# Mutating a minibinder against UPF0598 protein F59C6.12

A tyrosine on a helix marks this site on the target, UPF0598 protein F59C6.12 from Rhabditomorpha. Aspartates and an arginine lie along the helix, and nearby strands add a methionine and a phenylalanine.

Target sequence: MILTFARSLYTQGQYNGKIREYFYYVSHNGFLFLDDSRMKNFTAAYKDIQFLNFFYRKIKENKTGRYEDTFPWVSLCGIERNFLRCDDTPLVYTELDSTEKELRIGQSTIYHSFQPSSLSMNSSGRVYHKCPIGGKALVADKLTDKLYRRFRFDDDGVPVGFQCGEQIIELKK

Starting minibinder: LNLDEQPLGKSMKAIVFEQNGKYHVQIRFIDRSRDGRPRAARGLTEEQAEAVLAKYREIAAEVDAALQ

A model of the two together, with the target as the first chain:
Amino acid sequence: MILTFARSLYTQGQYNGKIREYFYYVSHNGFLFLDDSRMKNFTAAYKDIQFLNFFYRKIKENKTGRYEDTFPWVSLCGIERNFLRCDDTPLVYTELDSTEKELRIGQSTIYHSFQPSSLSMNSSGRVYHKCPIGGKALVADKLTDKLYRRFRFDDDGVPVGFQCGEQIIELKK
Amino acid sequence: LNLDEQPLGKSMKAIVFEQNGKYHVQIRFIDRSRDGRPRAARGLTEEQAEAVLAKYREIAAEVDAALQ
């Protein structure tokens, strides 16, 4: 009952005073959608680079006093308040460049420095990298598949290293 | 026991590799629009890894049948 009421309490583009409010969802593949989109596939995802770059640069924790339980993140764009919920993390690393120096955020052209010692893997096999927003960000499945066999595990299956060229980089705790 | 990336039917795949006599298995859906949460089993003997793969081949067959 409570979840049904919380979901039904918003309208895209609603006003709170002079502020217009929009509601978004980011998937584990790093695609951005309107939260109420019926289909969350590539066709429905936002692809405009200028919008994505602007949106992702402005993400921070939702401390607006509005929708904090269901939308933990917000992107503040002037008089527009863009609430965001996510499958896992609000930023998702989708590509590692060919020089292995930078990680792409979602489908934007924003990149963060690749620091292999900050890679981690949870018990289900999801991979994370440090991120200034939220402490860590999910590595999307397609990139994880490319990186997975470069992990080194101890005898108990705990990830302890990551191969970079001929070196094994120790993973931070 | 097959190593590296391999399909499990039409809808799932496994990534399997060996390090220092231990086997590490990760299972996920091929179609990333689905619930993409993987399943993992690490630090396995060869026999345990074969059992995990056999289990997920059966699950993949059921998933494939349901998607027909």

The 68-residue binder meets that tyrosine, Tyr148, and its neighbours mainly through its strands. Residue numbers above 68 always belong to the target. Each mutant is made from the working design, the best so far, and compared with it. All structures and binding outcomes here are computed estimates, and none has been measured.

## H24Y

Q: What happens when tyrosine replaces His24 on the binder's third strand?

A: Predicted affinity falls sharply. His24 rests against target Phe153, whereas the mutant has no reliable pose. The longer, hydroxyl-tipped ring may fit poorly here. His24 stays.

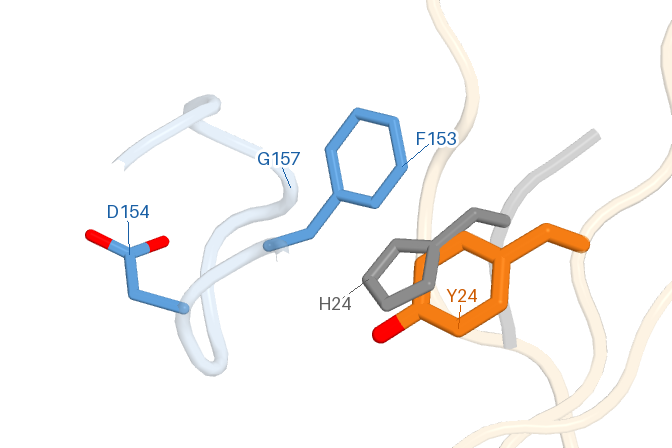
H24Y near target Phe153 and Gly157, with the old side chain gray, the new one orange and target residues blue. These views use one predicted model apiece and draw its polar contacts as dashes; some don't hold up in repeat predictions, and the text doesn't count them.

## I15N, Q19E and Q26H

Q: How does the binder fare with these mutations across its second and third strands?

A: They are predicted to impair binding severely and are dropped. Binder Ile15 touches target Asp145 and Tyr148, Gln19 hydrogen-bonds to the backbone of Phe151 and Phe153, and Gln26 to that of Gly125. The mutant cannot be placed with confidence. Asparagine gives up nonpolar surface and glutamate lacks glutamine's hydrogen-bond donor, but their effects cannot be separated from that of Q26H.

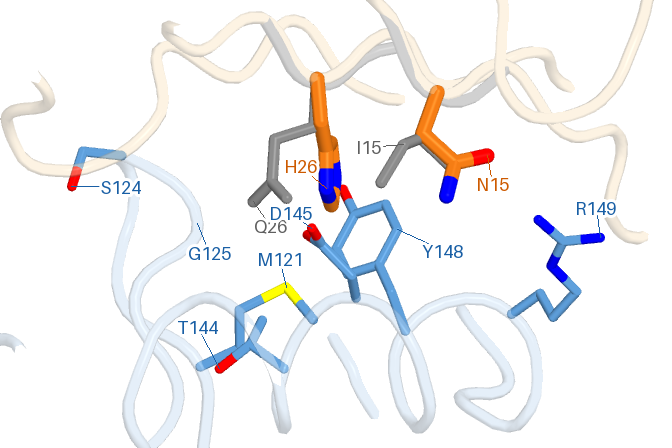
Q26H and I15N laid onto the earlier pose, near target Gly125, Asp145 and Tyr148.

## P38V

Q: What does valine do in place of the binder's loop proline?

A: It is predicted to be harmless, with no real gain, so Pro38 stays. Proline touches target Ser124, Gly125 and Arg126, while valine keeps only Gly125. Binder Arg37 also loses its salt bridge to Asp87. New hydrogen bonds from the binder's backbone to Ser124 and Arg126 may compensate.

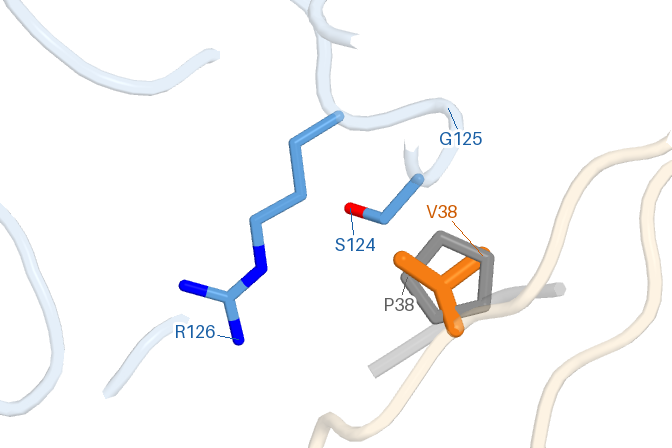
P38V beside target Ser124, Gly125 and Arg126.

## E5D and H24F

Q: What follows from a shorter acid on the first strand and phenylalanine on the third?

A: Computed binding goes down, and the pair is set aside. Binder Glu5 sits near the like-charged target Asp145, and His24 meets Phe153. Without a dependable pose for the mutant, contacts cannot show which mutation is responsible.

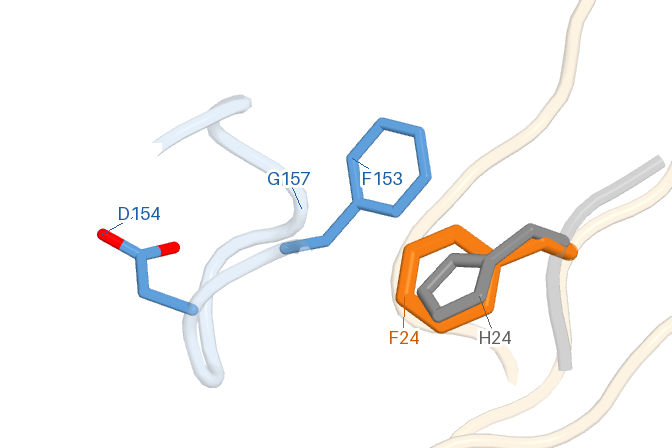
H24F near target Phe153, Asp154 and Gly157.

## A40Y

Q: How does tyrosine compare with alanine on the binder's fourth strand?

A: It is predicted to be very harmful. Binder Ala40 lies against target Ser124, and no convincing complex emerges with tyrosine. A large ring probably crowds this close approach, and alanine remains.

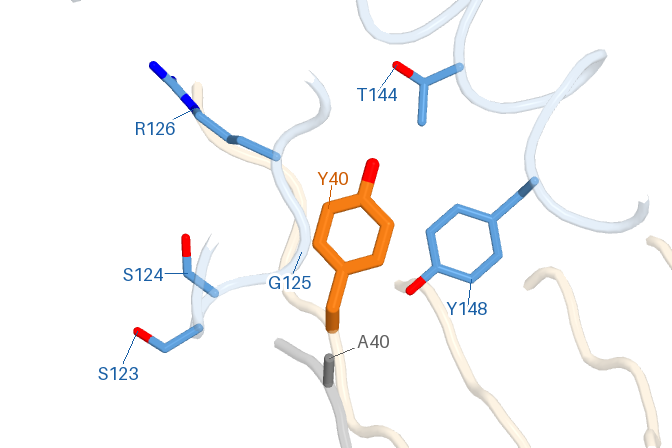
A40Y near target Ser124, Gly125 and Tyr148.

## D4H, E5V and G36N

Q: What if two acids near the binder's N-terminus are replaced and a loop glycine becomes asparagine?

A: Predicted affinity rises, and all three mutations enter the working design. Binder Gly36 only grazes the target, but Asn36 hydrogen-bonds to target His28 and, through its backbone, to Arg126. Neither His4 nor Val5 of the binder holds a steady contact, so both Asp4's salt bridge to Arg149 and Glu5's like-charge approach to Asp145 disappear. New bonds, less repulsion or both may explain the gain.

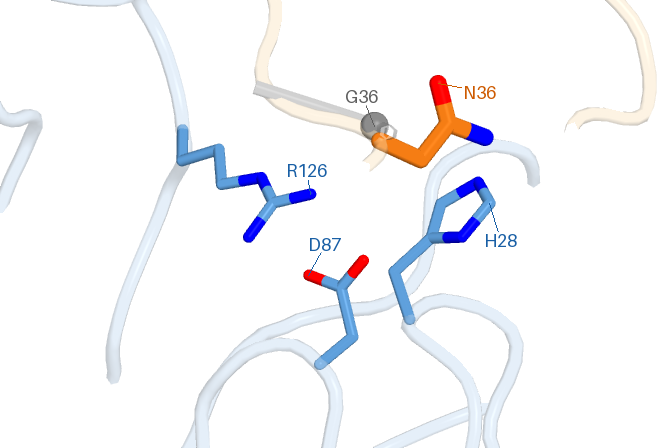
G36N near target His28, Asp87 and Arg126, with the old binder laid onto the new pose.

## F17Y, Q19S and R39Q

Q: How do these mutations on the second and fourth strands affect binding?

A: They are predicted to diminish it greatly and are discarded. Binder Phe17 nestles against target Tyr148, Arg149 and Phe153, Gln19 bonds to the target backbone, and Arg39 only brushes Ser124. The mutant's placement is uncertain. The added hydroxyl may fit badly, or serine may be too short to replace glutamine.

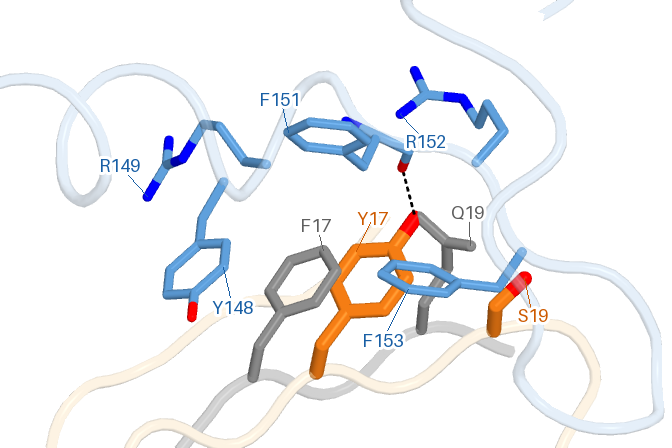
F17Y and Q19S near target Tyr148, Arg149, Phe151 and Phe153.

## Q26F

Q: What comes of exchanging an amide for an aromatic ring on the third strand?

A: Computed binding goes up substantially, and Q26F is carried forward. Binder Gln26 hydrogen-bonds to the backbone of target Ser124 and Gly125. Phe26 gives up those bonds and lies against Met121, Gly125 and Tyr148. Binder Ile15 also regains Tyr148, and Lys13 its salt bridge to Asp145. Covering this largely nonpolar patch appears to be worth more than the lost bonds.

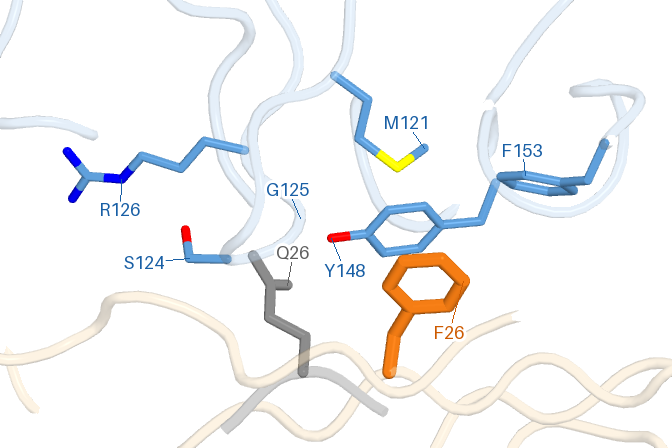
Q26F among target Met121, Gly125 and Tyr148.

## H4D and P38I

Q: What results from restoring the binder's Asp4 while replacing its Pro38 with isoleucine?

A: This pair of loop mutations is predicted to impair binding and is not kept. Asp4 recovers the salt bridge to target Arg149, but Ile38 loses proline's contacts with Gly125 and Arg126. Binder Arg28 and Ala40 also lose hydrogen bonds to Tyr148 and Ser124, respectively. These losses may outweigh the salt bridge.

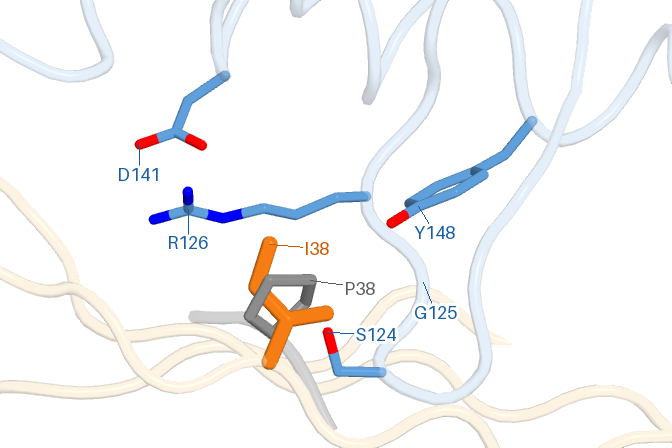
P38I near target Ser124, Gly125 and Arg126.

## R28P and R37F

Q: What happens when two binder arginines become proline and phenylalanine?

A: Predicted affinity drops steeply, so both arginines stay. Arg28, on the third strand, forms salt bridges with target Asp141 and Asp145 and a hydrogen bond with Tyr148. Loop residue Arg37 sits near the like-charged Arg126. The mutant has no trustworthy pose. Proline removes a well-paired charge and tends to disrupt strands, making it the likelier cause.

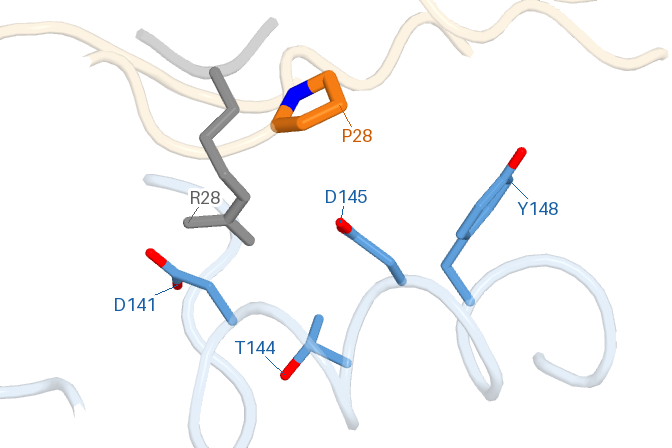
R28P near target Asp141, Asp145 and Tyr148.

## F17V and R28D

Q: How does the binder respond to a smaller side chain at 17 and a reversed charge at 28?

A: Computed binding goes far down, and the mutant is rejected. The pose shifts, and neither strand position keeps a steady contact. Valine probably cannot span target Tyr148, Arg149 and Phe153 as the ring does, while aspartate would be expected to repel Asp141 and Asp145.

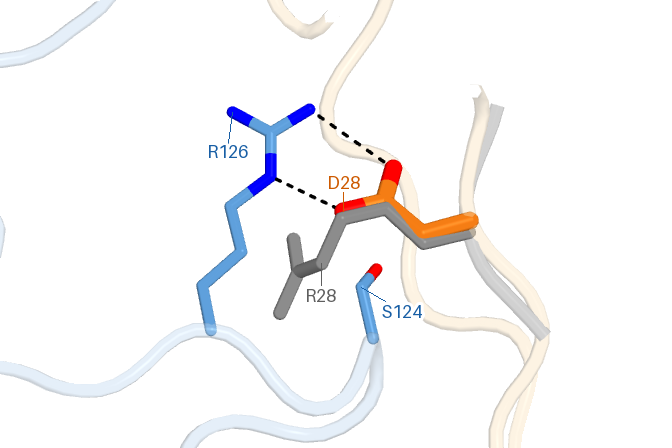
R28D with target Ser124 and Arg126, the old binder laid onto the new pose.

## H24F and S33P

Q: What does phenylalanine at 24 do alongside a new loop proline?

A: Predicted affinity holds about level, and the working design stands. Binder Phe24 touches target Phe153 as histidine does. Binder Ser33 skims target His28, whereas Pro33 leans on target Lys40. Losses elsewhere, including the backbone hydrogen bond between binder Ala40 and Ser124, may offset that contact.

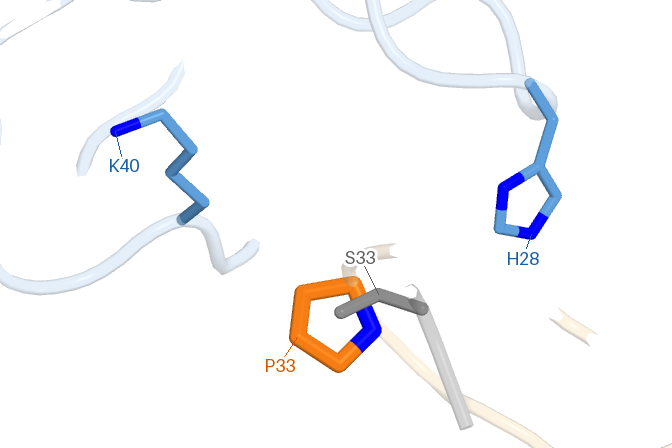
S33P near target His28 and Lys40.

## F26L, R37A and R42K

Q: What is the effect of three smaller side chains, two on strands and one in a loop?

A: The combination is predicted to be strongly harmful and is left behind. Binder Leu26 keeps target Tyr148 but loses Met121 and Gly125. Lys42 still touches Phe153 and Gly157, yet lacks arginine's contact with Met121 and its hydrogen bond to the Gly157 backbone. Ala37 removes a like charge near Arg126. Uncovering Met121 from both strands plausibly contributes to the loss.

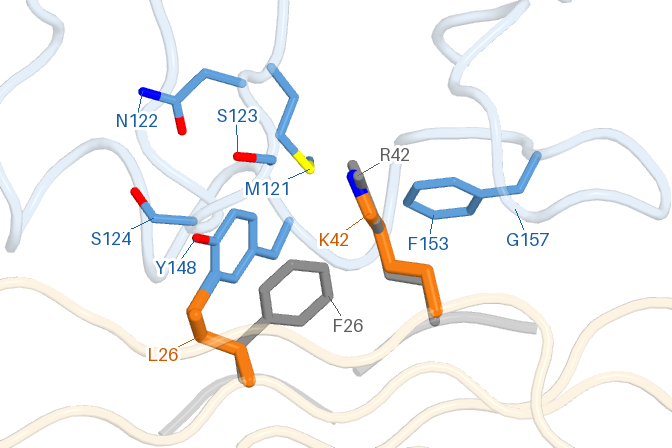
R42K and F26L near target Met121, Tyr148, Phe153 and Gly157.

## I15V, Q19R and R37V

Q: How do valines at 15 and 37 and an arginine at 19 compare with the working design?

A: They are predicted to diminish binding, and none is adopted. Binder Val15 keeps isoleucine's partners, and Val37 makes little contact. Arg19 trades glutamine's bonds to the backbone of target Phe151 and Phe153 for one to that of Arg149, and brings positive charge near Arg152. That exchange may be the main cost, though binder Arg42 also loses its hold on Gly157.

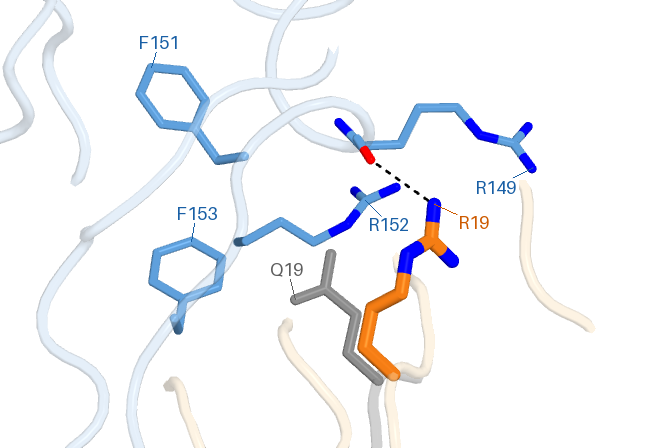
Q19R near target Arg149, Phe151, Arg152 and Phe153.

## H24F

Q: What does phenylalanine at 24 do by itself?

A: Computed binding is essentially unchanged, so the mutant is not adopted. Either ring rests on target Phe153. Binder Lys22 gains a hydrogen bond to the Asp155 backbone, while Ala40 and Arg42 lose contacts with Ser124 and Phe153, respectively, in what seems an even trade.

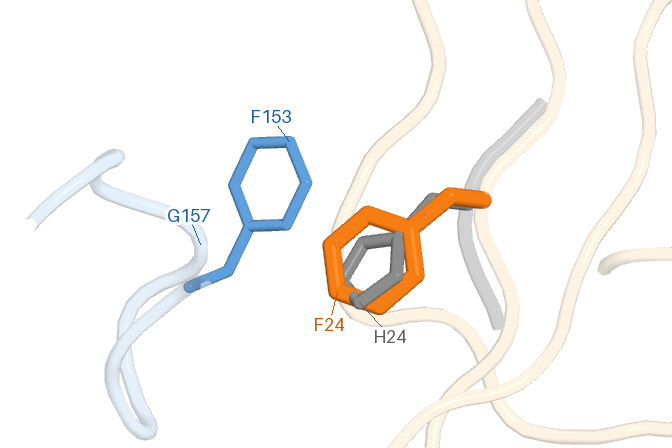
H24F beside target Phe153 and Gly157.

## H4D and H24F

Q: And if the same phenylalanine comes with aspartate at binder position 4?

A: Together they are predicted to improve binding, and both join the working design. Binder Asp4, like histidine, hardly reaches target Arg149, and Phe24 keeps the contact with Phe153. The bond from binder Lys22 to Asp155 appears here too, as with H24F alone, so the contacts do not explain the gain.

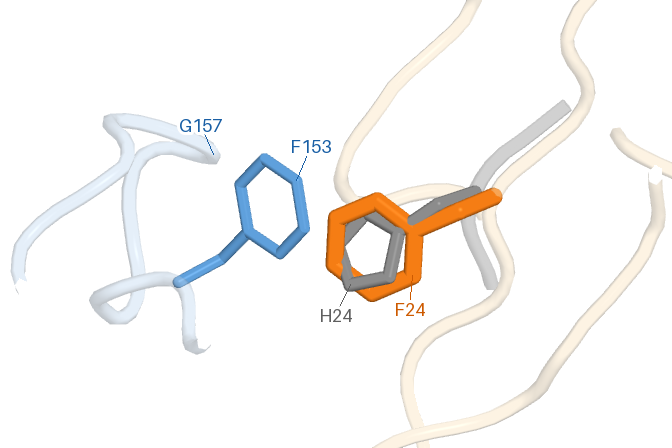
H24F with target Phe153 and Gly157.

## F17N

Q: What happens when a small amide replaces the ring on the binder's second strand?

A: Predicted affinity falls, and Phe17 stays. Asn17 hydrogen-bonds to the backbone of target Tyr148 and still touches Arg149, but the ring's contacts with Tyr148 and Phe153 are gone. Binder Arg28 also loses its bond to Tyr148. The new polar bond apparently cannot make up for the lost aromatic surface.

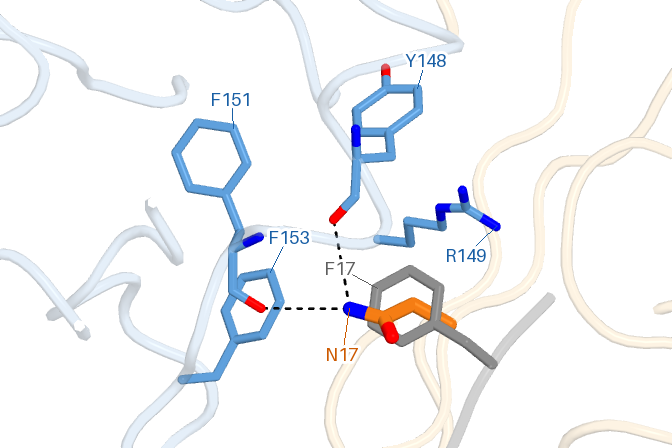
F17N near target Tyr148, Arg149 and Phe153.

## F24I

Q: How does isoleucine compare with phenylalanine at binder position 24?

A: It is predicted to impair binding severely, and Phe24 is retained. Ile24 still meets target Phe153, but binder Lys22 loses its bond to Asp155, and binder Asn36 its contact with target His28. A flat ring may fit better than a branched chain, though the contacts only partly explain so large a fall.

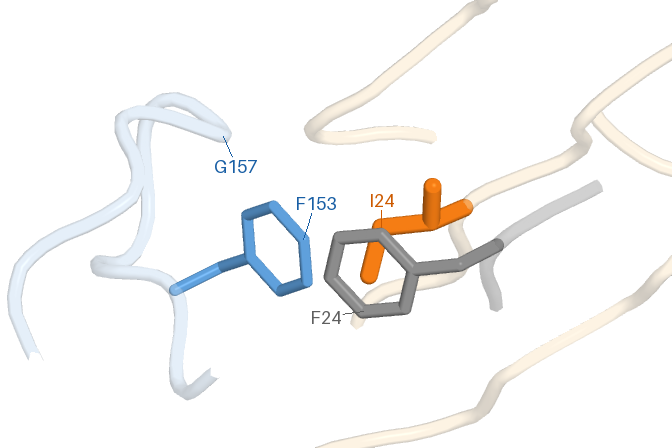
F24I beside target Phe153 and Gly157.

## The resulting design: E5V, H24F, Q26F and G36N

The best design overall is the working design reached with H4D and H24F. Position 4 is back to its original aspartate, leaving four mutations. Its computed binding is far better than the starting design's, and its interface is predicted with confidence.

Final sequence: LNLDVQPLGKSMKAIVFEQNGKYFVFIRFIDRSRDNRPRAARGLTEEQAEAVLAKYREIAAEVDAALQ

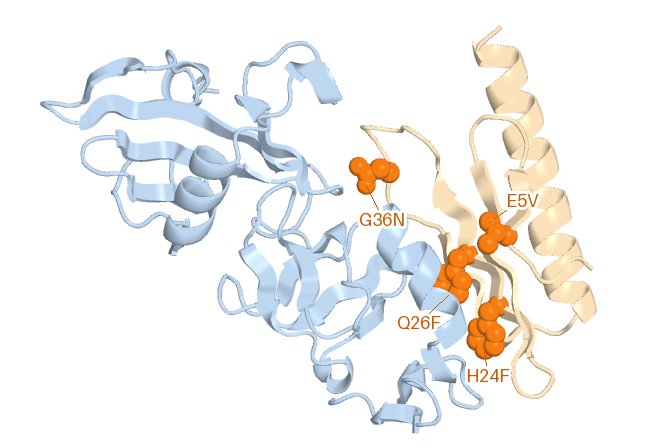
The whole final complex, with the target pale blue, the binder pale orange and side chains that differ from the start as orange spheres.

## What this target wants from a binder

The predictions favor aromatic rings on the binder's strands, covering target Met121, Tyr148 and Phe153. Binder Phe26 gives the clearest single gain, and Phe17 outperforms asparagine. Position 24 accepts histidine or phenylalanine.

Around these rings, they favor well-matched polar side chains: binder Arg28 facing target Asp141 and Asp145, and Gln19 and Arg42 bonding to the target backbone. Support for these three comes from combined mutations, as it does for binder Val5 and Asn36, so their individual worth is less certain.

The predictions argue against tyrosine or isoleucine at binder position 24 and tyrosine in place of the small Ala40. More tentatively, they disfavor shrinking Phe26, putting proline or an acid at 28, and placing positive charge at 19 beside target Arg152.